Interface edits to a minibinder against an Undibacterium CheW-like domain-containing protein

Target, the CheW-like domain-containing protein: MNNFAAPTDNASSANRQILNELRDEFDLSFSQQAGAGSEQAENFLVLKIAGDPYALRVSEISGLYADRAITALPSPVPELIGLSGFRGQVTPVYDLASLLGYPRAAKPKWIAALRHAAPVALAFEEFHIHLSITAQQITGLEKDSHLHDAIQTEGAVFPIIELHSVLKEIQQRADTARTIKER

Starting minibinder, 70 residues: SLMMKIKQAIELIEFIEDALELQKTNSKFVKINGLEKDPKSVRLSQKIANFIVSLRNQLIEKLKEIKRAS

The site combined a helical stretch of the target, including L19, L22, F26 and F30, with strand and loop residues around Y65 to R68, W110 and F127. The binder's first helix ran across both parts, while its second helix lay against the helical stretch. All structures and binding outcomes described here were computed, and none was measured.

The first candidate, F29Y+F51L, was predicted to be a better binder than the starting design. In the first helix, Y29 kept the contacts with target F26, F30 and F127 and added a hydrogen bond to Q33. In the second, L51 stayed against target I18, L19 and L22 but lost N15. The new hydroxyl may have helped, although neither edit was tested alone. This design became the current lead.

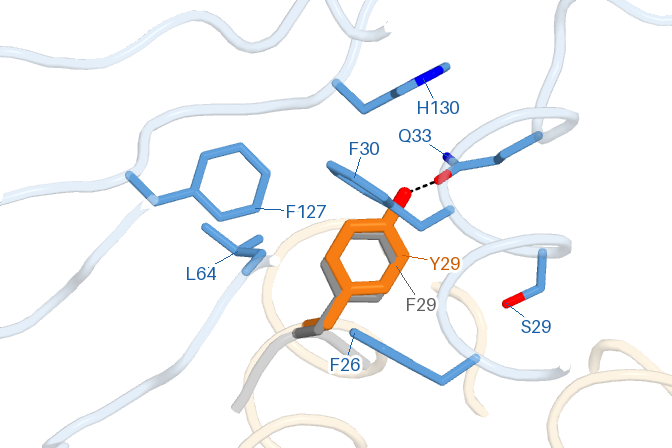
F29Y, with the old side chain in gray, the new one in orange and target residues, including F26, F30, Q33 and F127, in blue. Throughout, dashed lines are the polar contacts of just the one model drawn; a bond that most other predictions lack is treated as absent in the text.

In simulations of the complex, F15L bound about as favorably as the current lead. The smaller first-helix side chain lost target S12 but still met N15 and R16, suggesting that the aromatic ring was dispensable. The edit was not kept.

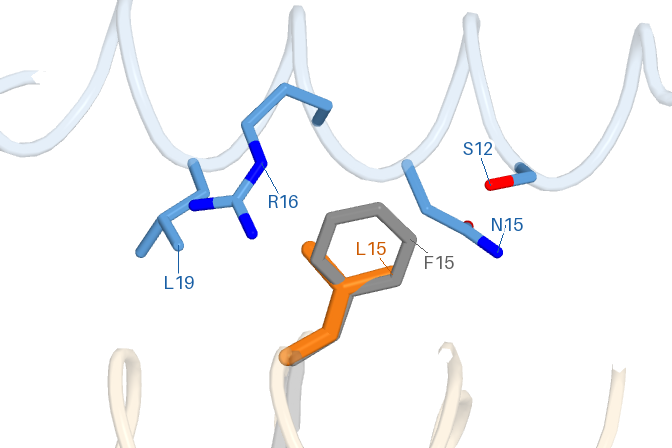
F15L beside target S12, N15, R16 and L19.

A19M+N26M was expected to bind less tightly than the current lead and was dropped. Binder A19 had only grazed target L19, whereas methionine rested against L19 and L22. Binder position 26, also in the first helix, stayed on target F26. The added nonpolar contact did not explain the decline.

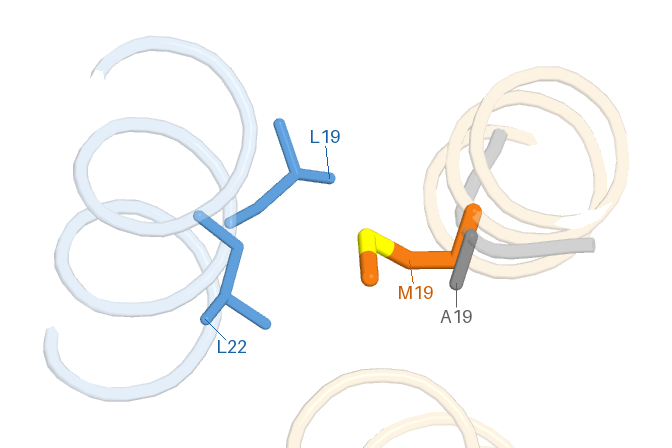
A19M beside target L19 and L22.

Computationally, the binder carrying K24S+N26H bound more favorably than the current lead. Serine largely withdrew from target D67, while histidine took over the asparagine's contact with target F26. Elsewhere, binder T25 regained packing against target A66, and binder E11 replaced D18 in a salt bridge to target R16. A histidine ring may suit the neighboring phenylalanine, but the effects of these first-helix edits could not be separated. Both were carried forward.

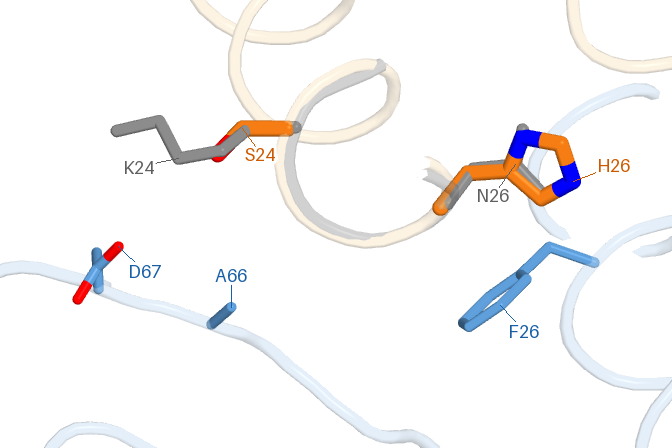
K24S+N26H with target F26, A66 and D67.

Between K28R and the current lead, the lead was by far the better predicted binder. Arginine preserved this first-helix position's salt bridge to target D67 and its contact with W110. It also reached target A66, against which binder T25 no longer packed. The bulkier charged group may have crowded T25, and lysine was retained.

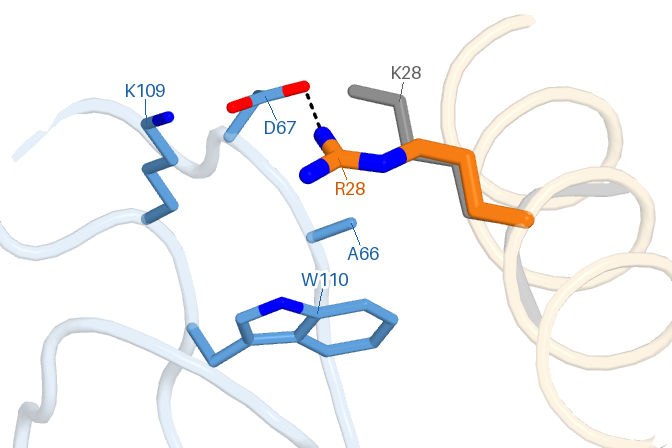
K28R among target A66, D67, K109 and W110.

In the modelled complex, K28L+Q58N bound far less favorably than the current lead. Leucine lay against target K109 and W110 but could not form the salt bridge to D67. In the second helix, the shorter N58 lost the hydrogen bond to target N15. Either polar loss could have mattered, and a new hydrogen bond from binder S24 to target D67 apparently did not compensate.

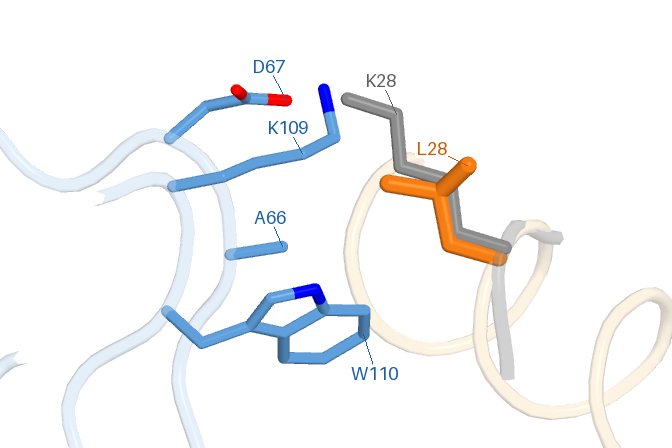
K28L with target A66, D67, K109 and W110.

E21W was expected to bind much less tightly than the current lead. The first-helix glutamate had formed a salt bridge with target R68. Tryptophan touched both D67 and R68 but carried no charge, suggesting that added surface was a poor substitute for an ion pair at this charged loop.

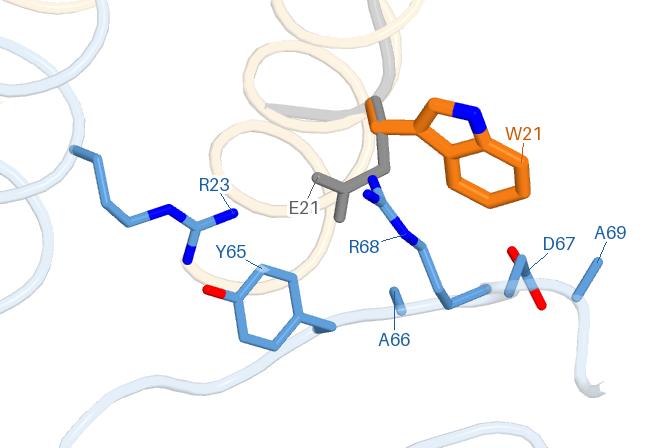
E21W near target R23, D67 and R68.

The binder carrying L35Y was computed to bind comparably to the current lead. This loop leucine had only brushed target Q33. Tyrosine formed a hydrogen bond to target H130, which binder N33 now also touched. These contacts brought no clear predicted gain, and leucine stayed.

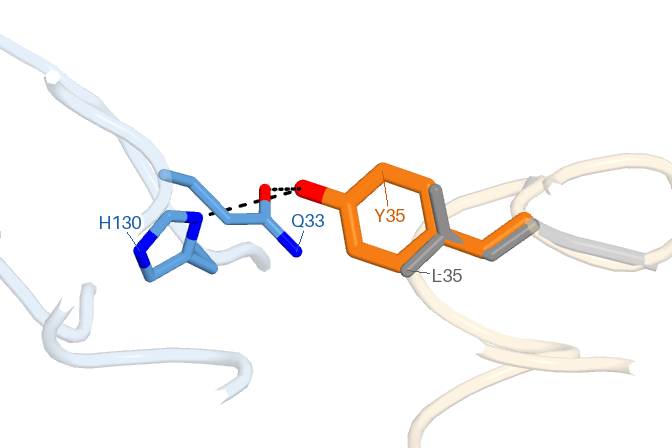
L35Y with target Q33 and H130.

Compared with the current lead, I32Y+L35Y was much the weaker predicted binder. Late in the first helix, I32 had spanned target W110 and F127, whereas tyrosine met only F127. Y35 now scarcely reached target H130. Because L35Y alone had been neutral, the change at position 32 was the likelier cause.

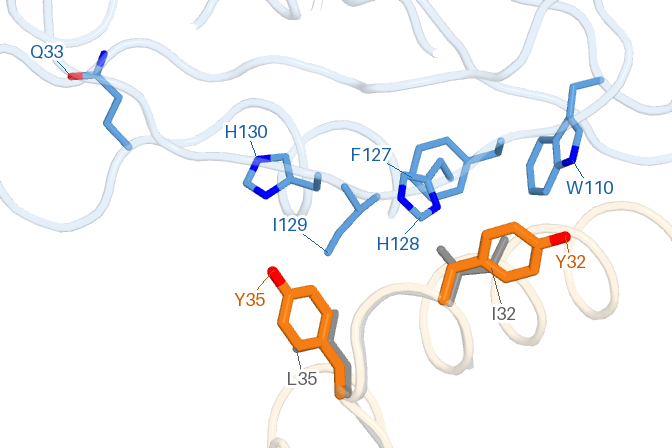
I32Y+L35Y near target Q33, W110, F127 and H130.

In simulations, Y29L bound far less favorably than the current lead. The tyrosine had sat among target F26, F30, F127 and H130 while hydrogen bonding to Q33. The leucine variant could not be placed reliably on the target, so its contacts were unknown. This aromatic cluster probably needed a large ring from the binder.

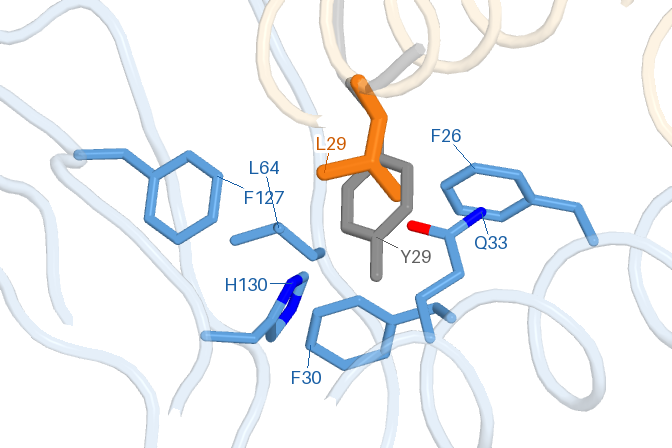
Y29L with target F26, F30, Q33, F127 and H130.

L22F+Y29L was predicted to bind much less tightly than the current lead. Binder L22, in the first helix, had nestled against target L22, R23 and F26, but this candidate gave no dependable bound arrangement. Y29L alone had done the same, so the result showed only that phenylalanine at position 22 did not rescue it.

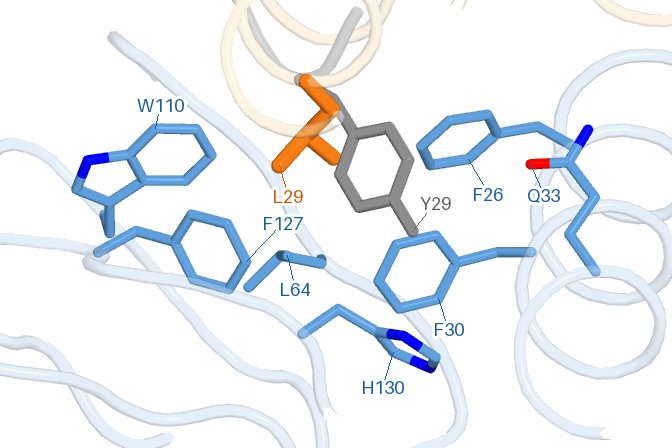
Y29L in the double variant, with target F26, F30, W110 and F127.

Computationally, E21Q+I32M bound very unfavorably compared with the current lead. Glutamine exchanged the salt bridge to target R68 for hydrogen bonds to R68 and the A66 backbone, while methionine maintained contact with target W110 and F127. Loss of the negative charge would fit the E21W result, although replacing a branched isoleucine with a flexible methionine may also have contributed.

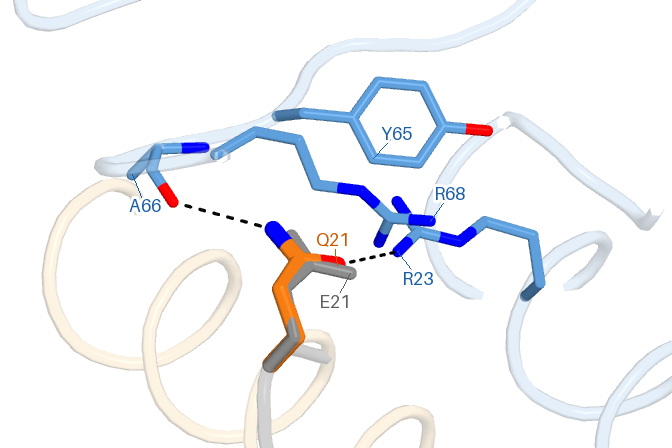
E21Q beside target R23, Y65, A66 and R68.

Of Q8R and the current lead, the variant was the better predicted binder. Early in the first helix, glutamine had hardly reached target D9, whereas the longer, positively charged arginine formed a salt bridge with it. That pairing plausibly secured the edge of the interface, and Q8R joined the current lead.

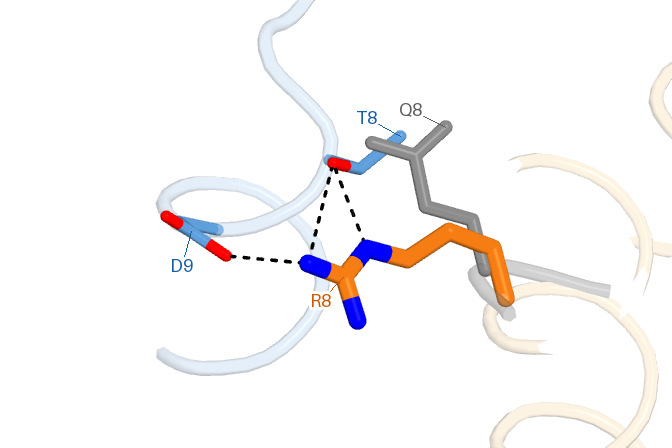
Q8R beside target T8 and D9.

In the modelled complex, R8Q+R43K bound about as favorably as the current lead. The restored glutamine this time hydrogen bonded to target D9, and second-helix position 43 made no lasting target contact with either side chain. A polar link to D9 may therefore have sufficed without a salt bridge, though an indirect effect of R43K could not be excluded. The lead kept both arginines.

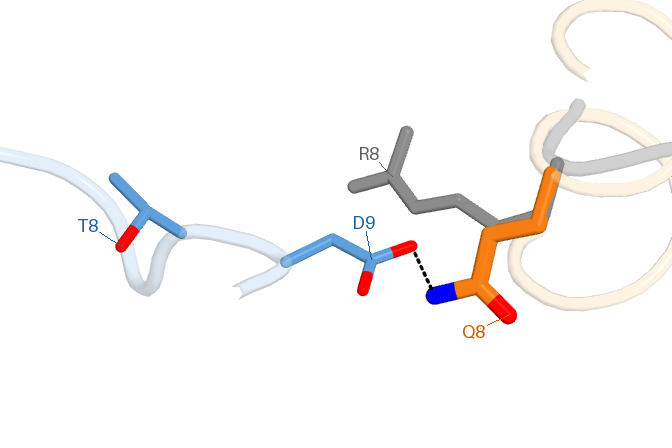
R8Q beside target T8 and D9.

L22R+K28E was expected to bind far less tightly than the current lead. No reliable complex emerged, so only the old contacts offered clues. Arginine put a charge where leucine had lain against target L22, R23 and F26, and glutamate reversed the charge facing target D67. Either could have disrupted the interface.

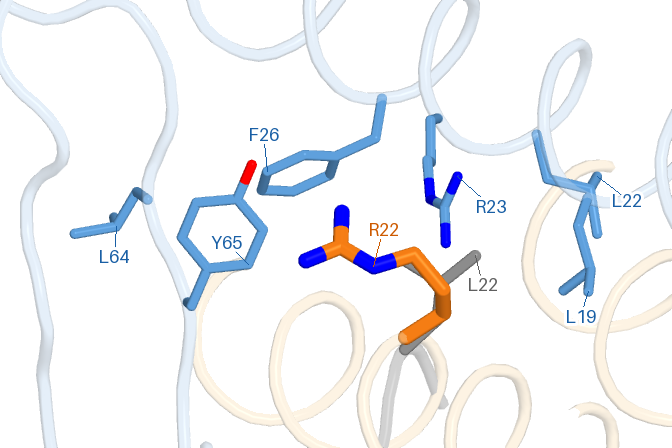
L22R near target L19, L22, R23 and F26.

The binder carrying H26M+Q58M was computed to bind much less favorably than the current lead. M26 still touched target F26, but M58 lost the hydrogen bond to target N15, and binder Y29 lost its bond to target Q33. Methionine at position 26 and loss of the N15 bond had each appeared in an earlier unfavorable pair, but neither was isolated.

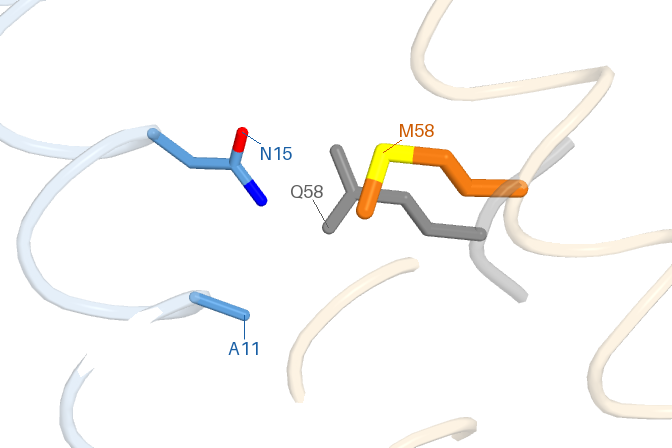
Q58M beside target A11 and N15.

Between Q46R and the current lead, neither was clearly the better predicted binder. This second-helix position had no persistent target contact before or after the edit, which was not kept. Binder Y29 lost its hydrogen bond to target Q33 here too, suggesting that this bond was not essential.

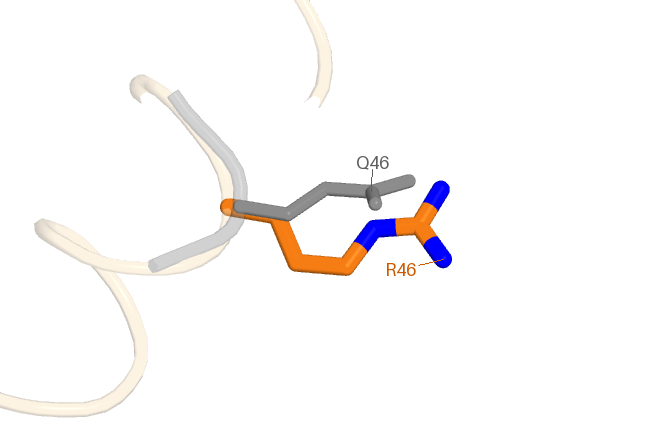
Q46R, with no target residue close enough to be drawn.

The best design overall carried Q8R+K24S+N26H+F29Y+F51L. It was predicted to bind far better than the starting design, and its interface was modelled with confidence.

Final sequence: SLMMKIKRAIELIEFIEDALELQSTHSKYVKINGLEKDPKSVRLSQKIANLIVSLRNQLIEKLKEIKRAS

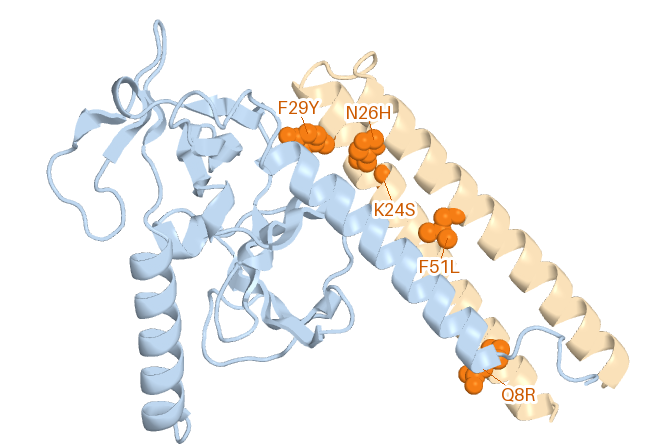
The whole final complex, with the target in pale blue, the binder in pale orange and side chains that differ from the start as orange spheres.

Taken together, the predictions favored a nonpolar center on the binder's first helix. An aromatic residue at position 29, facing target F26, F30 and F127, had the most direct support. Around it sat binder L22 and H26 against target F26, binder T25 hydrogen bonded to the target A66 backbone, and binder I32 across target W110 and F127. From the second helix, L51 covered target I18, L19 and L22.

Around that center, the predictions favored matched polar partners: glutamate at binder position 21 for target R68, lysine specifically at 28 for target D67 and W110, and a side chain at 8, such as arginine, able to bond with target D9. Glutamine at 58, facing target N15, was supported less directly. The edits at binder positions 15, 35 and 46 made little predicted difference. The clearest changes to avoid were leucine at 29, tryptophan at 21 and arginine at 28. Paired edits also argued against removing the charge at 21 or 28, placing a charge at 22, using methionine at 26, and replacing I32 or Q58.